# Design review of a minibinder against a bacterial CBS domain protein

The target was a bacterial CBS domain-containing protein, and the sequence used may represent just one domain of it.

Target sequence: MELKEIMKSPVITVNKDATIKECGDILEKHVINGAPVVDDDRVVGVITRADIFKSILPRYPEIFKDERSLSNLEYIKERISKVTRLKVTEVMGSPAMTLDQDTPVCKAGSILILRKIKQMPIMKDDQLVGIVTLTDIFRFVMKTAGQN

Starting binder, 75 residues: SKEERLAALEKQFNELAAEMLSIHREAKKALKENAGKSPEVLARINAAFRSLYDDASEKLVDILELIVDVEAEEQ

The predicted pose of the binder on its target:
């Protein structure tokens, strides 16, 4: 069983020049948790809702400068406003890790778990042809294991 | 109810946020107590606390995602 048999296609993408606000609107509109970020037709990264939320929280060095950043939800709301104006390239996971569509599903699952990747763009040669999530792989694995 | 679920998630958010602040306070204390040590030792101490902080932050992100999902639900 290979990724091309379980991947989602066609894939919704986000342009590298999009803002986080625009990205969030795309994710919400299509009811998806993440998308490949593209420069023309080249995948340059992956952006997820988790990446966006992670960028709103103060990073470890920032907390040393201002403990208020975690003190209440009002401060989080303030950070949301600032983050939504950033470009997706400032928040996304990069460089983009991709897998070929002929990759075995179990191998892909191991890679995603080991690398802590939730979403993976799927390529045929240099062309983006799909996307797979760790949830998609897990669902497939559990379905086939339960049939035994 | 939706309100009860949101209240529970907000409680978990506050608990994780407090944990992250505690990790930060412990990092400051450890770096101060070891201020006379080599830069290599200090870097290792800081990296360990950063790892703990980042792990807690990942859990907090999961809670925020759940809060947004529950707020967006039908009912």
């Amino acid at each position: 069983m290979e990724l091309k048999e379980i991947m989602k296609s066609p894939v919704i993408t986000v342009n590298k020049d999009a803002t986080i606000k625009e990205c969030g609107d795309i994710l919400e509109k299509h009811v998806i948790n993440g998308a490949p970020v593209v420069d023309d037709d080249r995948v340059v990264g992956v952006i997820t809702r988790a990446d966006i939320f992670k960028s709103i929280l103060p990073r470890y060095p920032e907390i040393f400068k201002d403990e208020r950043s975690l003190s209440n939800l009002e401060y989080i709301k303030e950070r949301i406003s600032k983050v939504t104006r950033l470009k997706v390239t400032e928040v996304m996971g990069s460089p983009a890790m991709t897998l070929d569509q002929d990759t075995p599903v179990c191998k892909a699952g191991s890679i995603l778990i080991l690398r802590k990747i939730k979403q993976m763009p799927i390529m045929k040669d240099d062309q983006l042809v799909g996307i797979v999530t760790l949830t998609d792989i897990f669902r497939f694995v559990m379905k086939t294991a339960g049939q035994n | 109810s939706k309100e009860e679920r949101l209240a529970a998630l907000e409680k978990q958010f506050n608990e994780l946020a407090a944990e992250m602040l505690s990790i930060h306070r412990e990092a400051k204390k450890a770096l101060k107590e070891n201020a006379g040590k080599s830069p290599e030792v200090l870097a290792r101490i800081n990296a360990a606390f950063r790892s703990l902080y980042d792990d807690a932050s990942e859990k907090l992100v999961d809670i925020l995602e759940l809060i947004v999902d529950v707020e967006a639900e039908e009912q």

The site ran from a target helix bearing R49, A50, F53 and K54, through a loop of L57, P58 and R59, into a helical region that included Y60, I63, F64, E67 and L70. It offered exposed hydrophobic side chains interspersed with charges. Helix 2 of the binder lay along the stretch from target R49 to I63, while helix 1 met target I63 and the residues beyond it.

All structures and binding outcomes described here were predicted by a model, and none was measured in an experiment.

## S to F at position 57

Binder S57, on helix 2, only grazed target L57. With phenylalanine there, the mutant was a better predicted binder and became the working design. The ring lay against target K54, L57, P58 and R59, although binder V61 lost touch with target F53. The large side chain probably filled space beside the loop that serine had left empty.

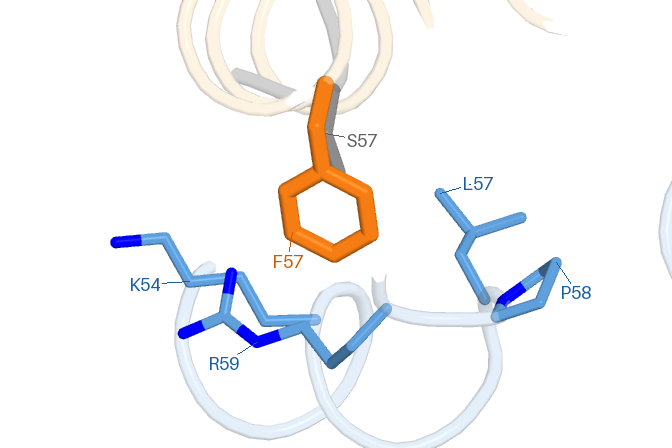
S to F at position 57, with the old side chain in gray, the new one in orange, and target K54, L57, P58 and R59 in blue. The close-ups each come from a single predicted structure, whose polar contacts are dashed; the text follows the consensus of the predictions, so the two can differ.

## N to F at position 46

On helix 2, binder N46 touched target Y60 and hydrogen-bonded to it. Phenylalanine gave a poorer predicted binder and was not kept. It reached target Y60 and F64 but could not make the hydrogen bond, which the extra nonpolar contact apparently did not repay. Farther away, binder E65 traded its bond to the target A50 backbone for a salt bridge with target R49.

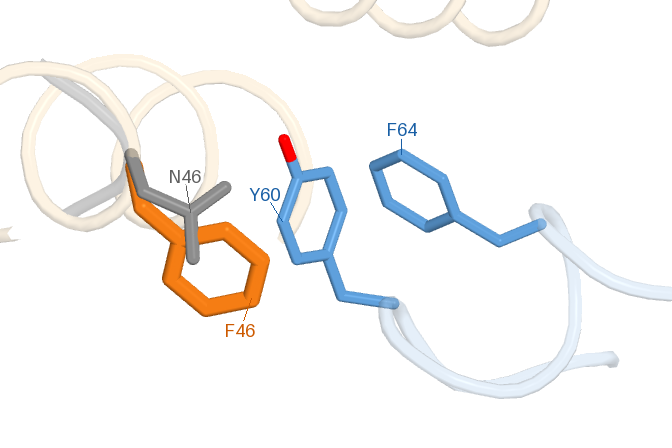
N to F at position 46 beside target Y60 and F64, with the old binder laid onto the new pose.

## Y to F at position 53

Binder Y53, on helix 2, rested against target R59, Y60 and I63 and hydrogen-bonded to the backbone of target P58. Phenylalanine removed only its hydroxyl. The result was a far poorer predicted binder that could not be placed reliably on the target, so tyrosine stayed. The bond to the loop backbone likely helped fix the helix in position.

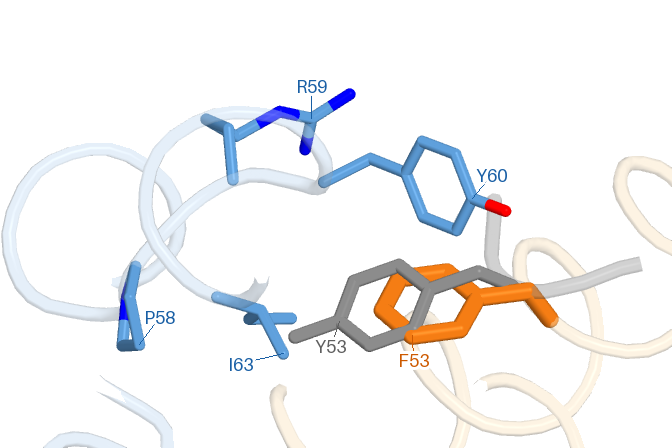
Y to F at position 53, with target P58, R59, Y60 and I63.

## R to E at position 50

This mutation reversed the charge of binder R50, a helix 2 residue in contact with target Y60 and P61. Predicted binding was about the same, and the working design kept arginine. Glutamate still touched target Y60 but not P61, suggesting that neither the positive charge nor the proline contact contributed much.

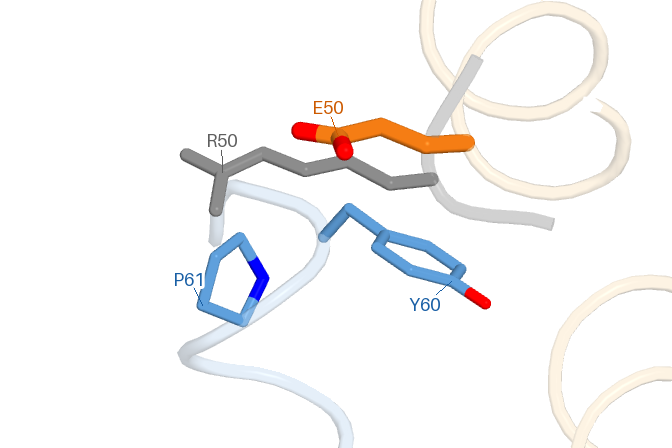
R to E at position 50, next to target Y60 and P61.

## E to Q at position 65

Binder E65, on helix 2, touched target A50 and F53, hydrogen-bonded to the A50 backbone and formed a salt bridge with target K118. The glutamine mutant was a comparable predicted binder and was not adopted. Only the contact with target F53 survived, so the polar interactions seemed dispensable when a side chain of similar length remained.

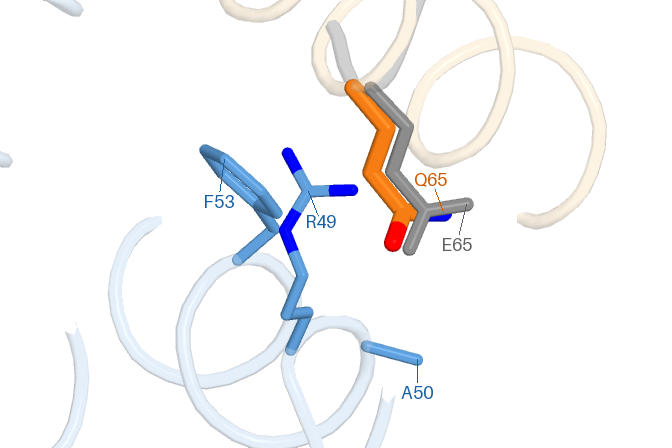
E to Q at position 65 near target R49, A50 and F53, with the old binder laid onto the new pose.

## R to Y at position 50

Tyrosine next replaced binder R50, which still lay against target Y60 and P61. This made a poorer predicted binder, and the working design was unchanged. Tyrosine contacted only target Y60, just as the harmless glutamate had, so the contacts did not explain the decline.

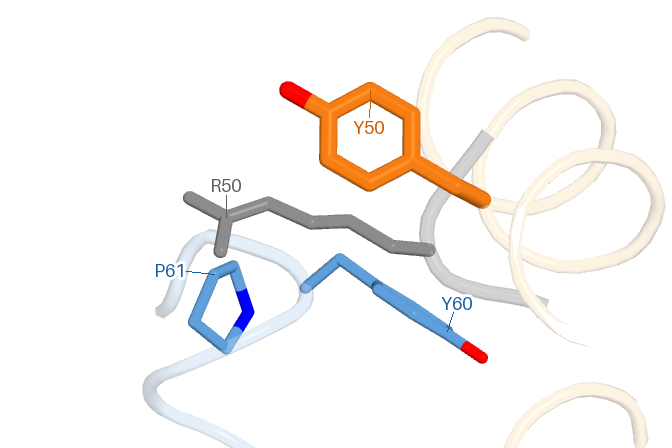
R to Y at position 50, with target Y60 and P61.

## A to W at position 72

Near the end of helix 2, binder A72 had no persistent contact with the target. Tryptophan produced a better predicted binder and was carried forward. Its indole reached target L27, E28, V31 and R49, and binder V68 also gained contact with R49. The benefit probably came from covering a patch that alanine was too short to reach.

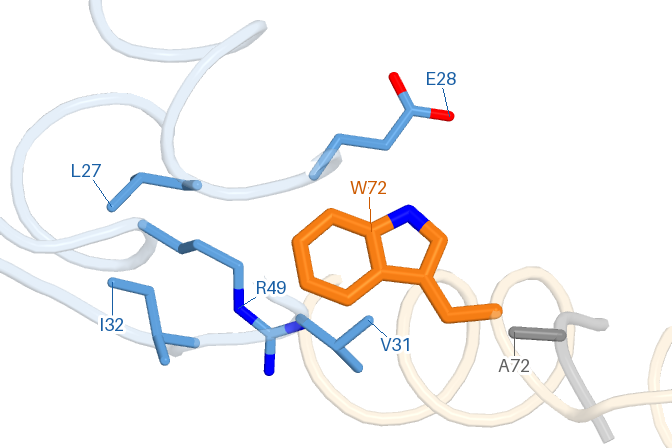
A to W at position 72, among target L27, E28, V31, I32 and R49.

## N to Y at position 46

Binder N46, still hydrogen-bonded to target Y60, was changed to tyrosine. The mutant was a poorer predicted binder and was set aside. Tyrosine touched target Y60 without bonding to it, and binder F49 lost its own contact with that ring. As with phenylalanine, the likely cost was losing a short polar group placed to meet the target's hydroxyl.

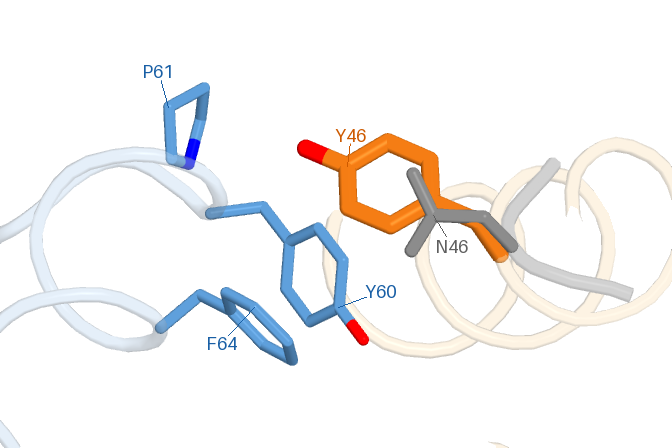
N to Y at position 46, with target Y60, P61 and F64.

## H to P at position 24

On helix 1, binder H24 sat against target I63, F64 and E67. Proline made a better predicted binder and joined the working design. It kept the contacts with target I63 and F64. Binder R25 took over the salt bridge to target E67 from binder K28, which now hydrogen-bonded to the target F64 backbone, and binder L64 lost contact with target L57. Proline usually strains a helix, so the gain may have come from this rearrangement of its neighbors.

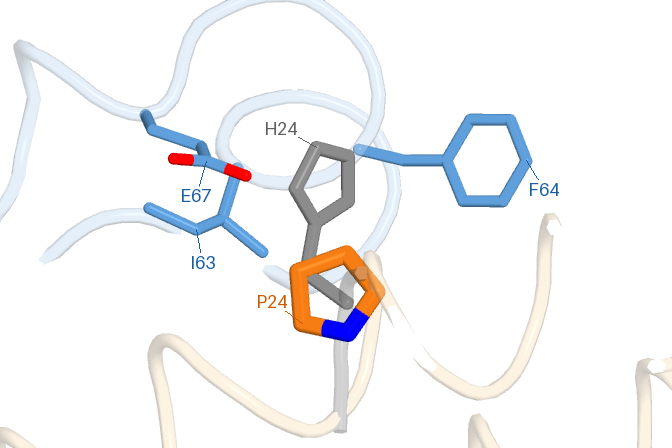
H to P at position 24, facing target I63, F64 and E67.

## R to Y at position 25

Binder R25, on helix 1, lay against target E67 and paired with its charge. A far poorer predicted binder resulted from putting tyrosine there, and arginine was retained. Tyrosine found no stable partner, and binder F57 lost contact with target P58. Binder K28 resumed its salt bridge with target E67, but apparently could not substitute for the arginine.

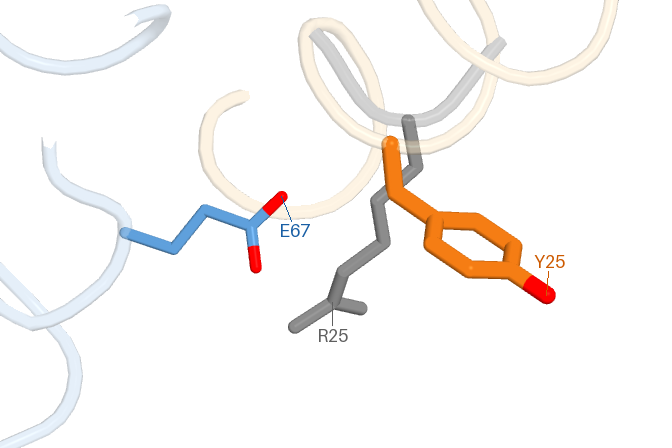
R to Y at position 25, with target E67.

## F to S at position 57

Binder F57, which spanned target K54, L57, P58 and R59, was returned to serine. The reversion was a far poorer predicted binder, so phenylalanine stayed. Serine merely brushed target L57, and the salt bridge from binder E58 to target K54 disappeared. This supported the inference that the loop needed covering by a large side chain.

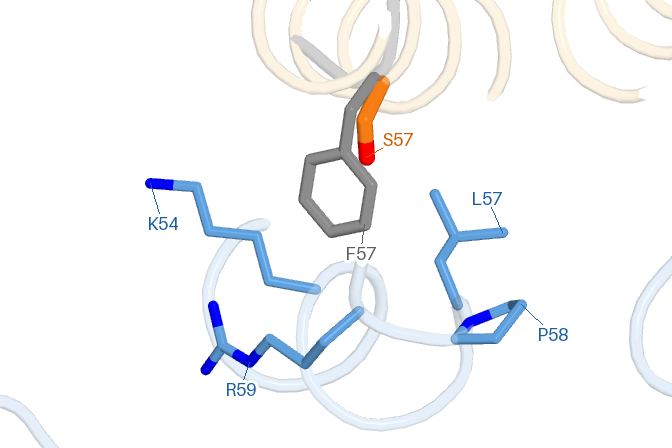
F to S at position 57, beside target K54, L57, P58 and R59.

## V to W at position 61

Binder V61, on helix 2, nestled among target A50, F53 and K54. The tryptophan mutant was a far poorer predicted binder and was dropped. Its placement on the target was too uncertain to assign contacts. The indole was probably too bulky for a spot where the two helices approached closely.

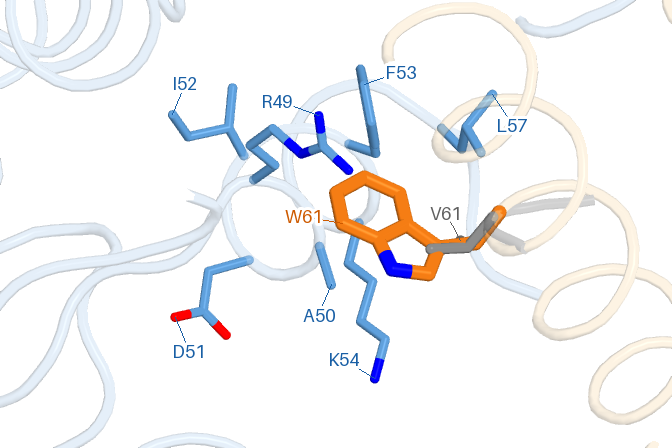
V to W at position 61, laid onto the earlier design's pose, with target residues including A50, F53, K54 and L57.

## V to D at position 61

Aspartate was then tried in place of binder V61, facing the same target A50, F53 and K54. It too gave a far poorer predicted binder with no dependable bound arrangement, and valine remained. Aspartate is close to valine in size, so the likelier problem was burying a charge in a largely nonpolar contact, even with target K54 nearby.

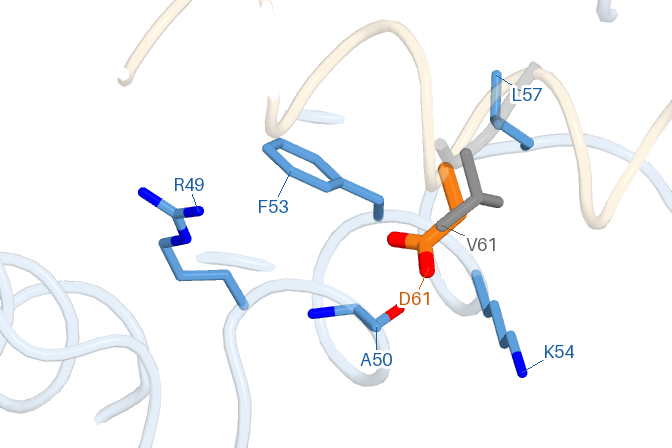
V to D at position 61, laid onto the earlier design's pose, with target R49, A50, F53, K54 and L57.

## W to R at position 72

Binder W72 covered target L27, E28, V31 and R49. With arginine, the design was a poorer predicted binder, and tryptophan was kept. Arginine formed a salt bridge with target E28, touched target V31, and hydrogen-bonded to target N33 and the I32 backbone. However, it also brought a positive charge close to target R49. That repulsion and the lost aromatic surface plausibly outweighed the new polar bonds.

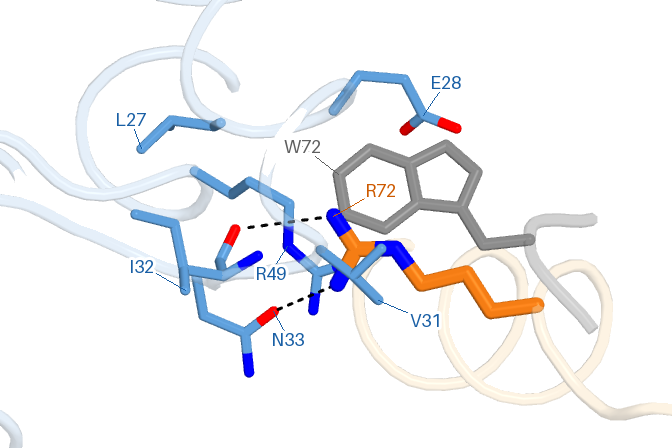
W to R at position 72, with target L27, E28, V31, I32, N33 and R49.

## E to T at position 65

At this stage binder E65 touched target A50 and F53 and bonded to the A50 backbone. Threonine yielded a far poorer predicted binder and was discarded. It scarcely reached either residue, and binder W72 lost contact with target L27. Glutamine had given up the hydrogen bond harmlessly in an earlier design, so threonine's short, branched shape and lower helix propensity were the more likely causes.

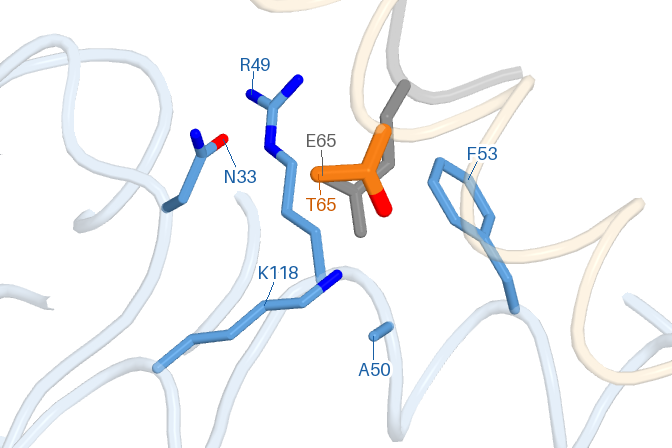
E to T at position 65, near target N33, R49, A50, F53 and K118.

## L to W at position 60 and D to N at position 69

On helix 2, binder L60 touched target L57, and binder D69 formed a salt bridge with target R49. Changing them to tryptophan and asparagine made a far poorer predicted binder, and neither mutation was kept. The complex could not be modelled with confidence. Crowding at position 60, loss of the charge at 69, or both could have been responsible.

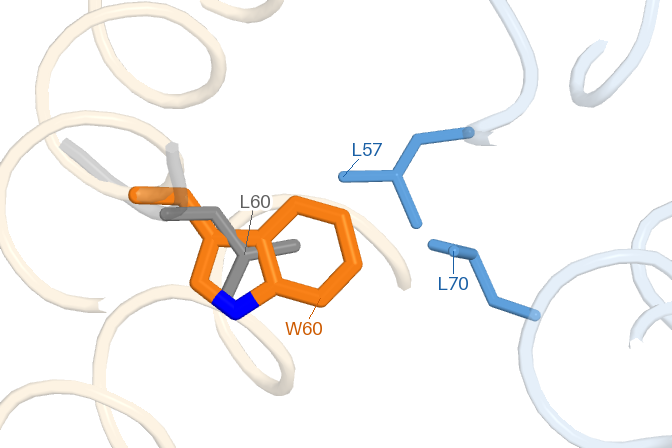
L to W at position 60, with target L57 and L70.

## A to V at position 17 and R to E at position 50

Binder A17, on helix 1, made only glancing contact with target L70, while binder R50 touched target Y60 and P61. The double mutant was a better predicted binder, and both mutations entered the working design. Valine settled against target L70, glutamate kept only the target Y60 contact, and binder Y53 added side-chain packing with target P58. Since glutamate alone had been neutral in an earlier design, the valine was a plausible source of the gain, but it was never tested separately.

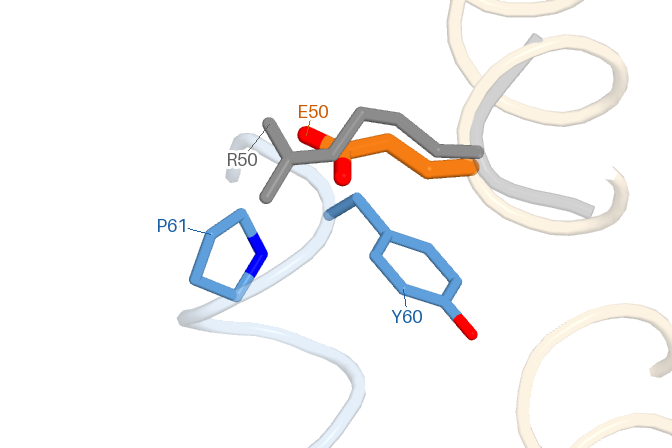
R to E at position 50, alongside target Y60 and P61.

## N to I at position 46 and V to L at position 61

Binder N46 hydrogen-bonded to target Y60, and binder V61 contacted target A50, F53 and K54. Isoleucine and leucine together gave a far poorer predicted binder and were not retained. Isoleucine hardly met target Y60, while leucine kept target F53 and K54 but lost A50. Binder F49 and Y53 lost packing with target Y60 and P58 respectively, and binder E58 lost its salt bridge to target K54. Helix 2 seemed less well seated, though the blame could not be divided between the mutations.

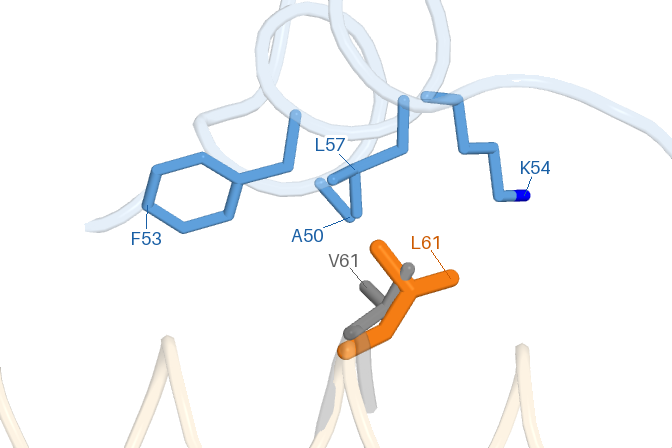
V to L at position 61, with target A50, F53, K54 and L57.

## L to A at position 66

Binder L66, on helix 2, had no lasting contact with the target. The alanine mutant was neither a better nor a poorer predicted binder, and leucine was left in place. Alanine found no steady partner either, consistent with a position outside the interface.

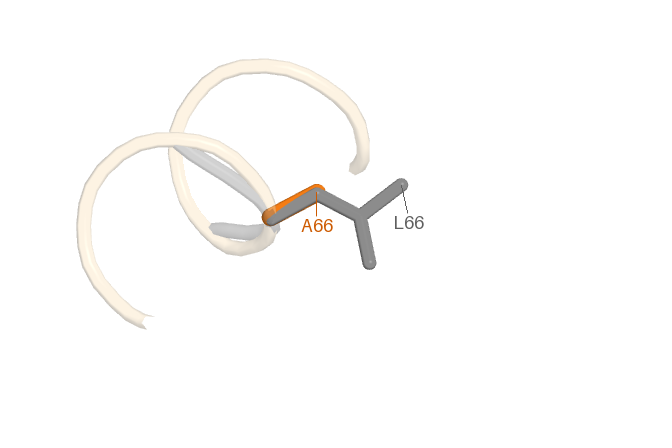
L to A at position 66, with no target residue close enough to be drawn.

## The resulting design

The best design carried five mutations: A to V at position 17, H to P at position 24, R to E at position 50, S to F at position 57 and A to W at position 72. It was a far better predicted binder than the starting design, and its interface was modelled with confidence.

Final sequence: SKEERLAALEKQFNELVAEMLSIPREAKKALKENAGKSPEVLARINAAFESLYDDAFEKLVDILELIVDVEWEEQ

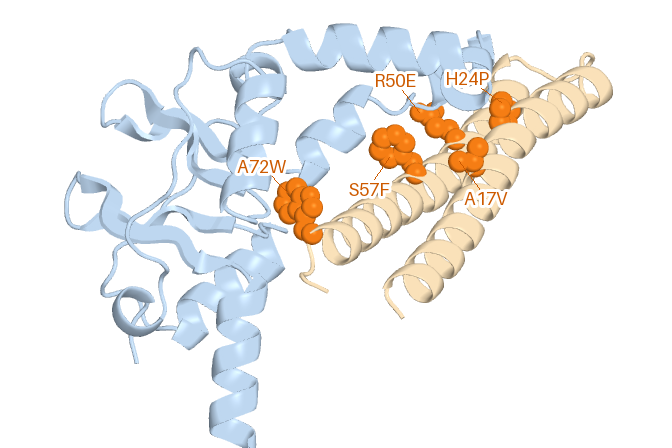
The whole final complex, with the target in pale blue, the binder in pale orange and the side chains that differ from the start as orange spheres.

## What this target wants from a binder

The predictions favored three aromatic anchors along binder helix 2: tyrosine at 53 with its hydroxyl on the target P58 backbone, phenylalanine at 57 across the target loop, and tryptophan at 72 over target L27, E28, V31 and R49. They also favored a small nonpolar valine at binder position 61, asparagine at 46 to bond with target Y60, and a long polar side chain, glutamate or glutamine, at 65.

On binder helix 1, the preferred arrangement had proline at 24 against target I63 and F64, arginine at 25 paired with target E67, and nonpolar residues at 17, 20 and 21 around target L70. Elsewhere, binder position 50 accepted either charge, and 66 tolerated alanine.

The predictions disfavored aromatic rings at binder positions 25, 46, 50 and 61, aspartate at 61, serine at 57, threonine at 65 and arginine at 72, along with the pairings of W60 with N69 and I46 with L61 in the binder. Added bulk helped predicted binding where a small residue had left target surface uncovered, and it tended to hurt where it displaced a well-placed polar group or an already snug fit.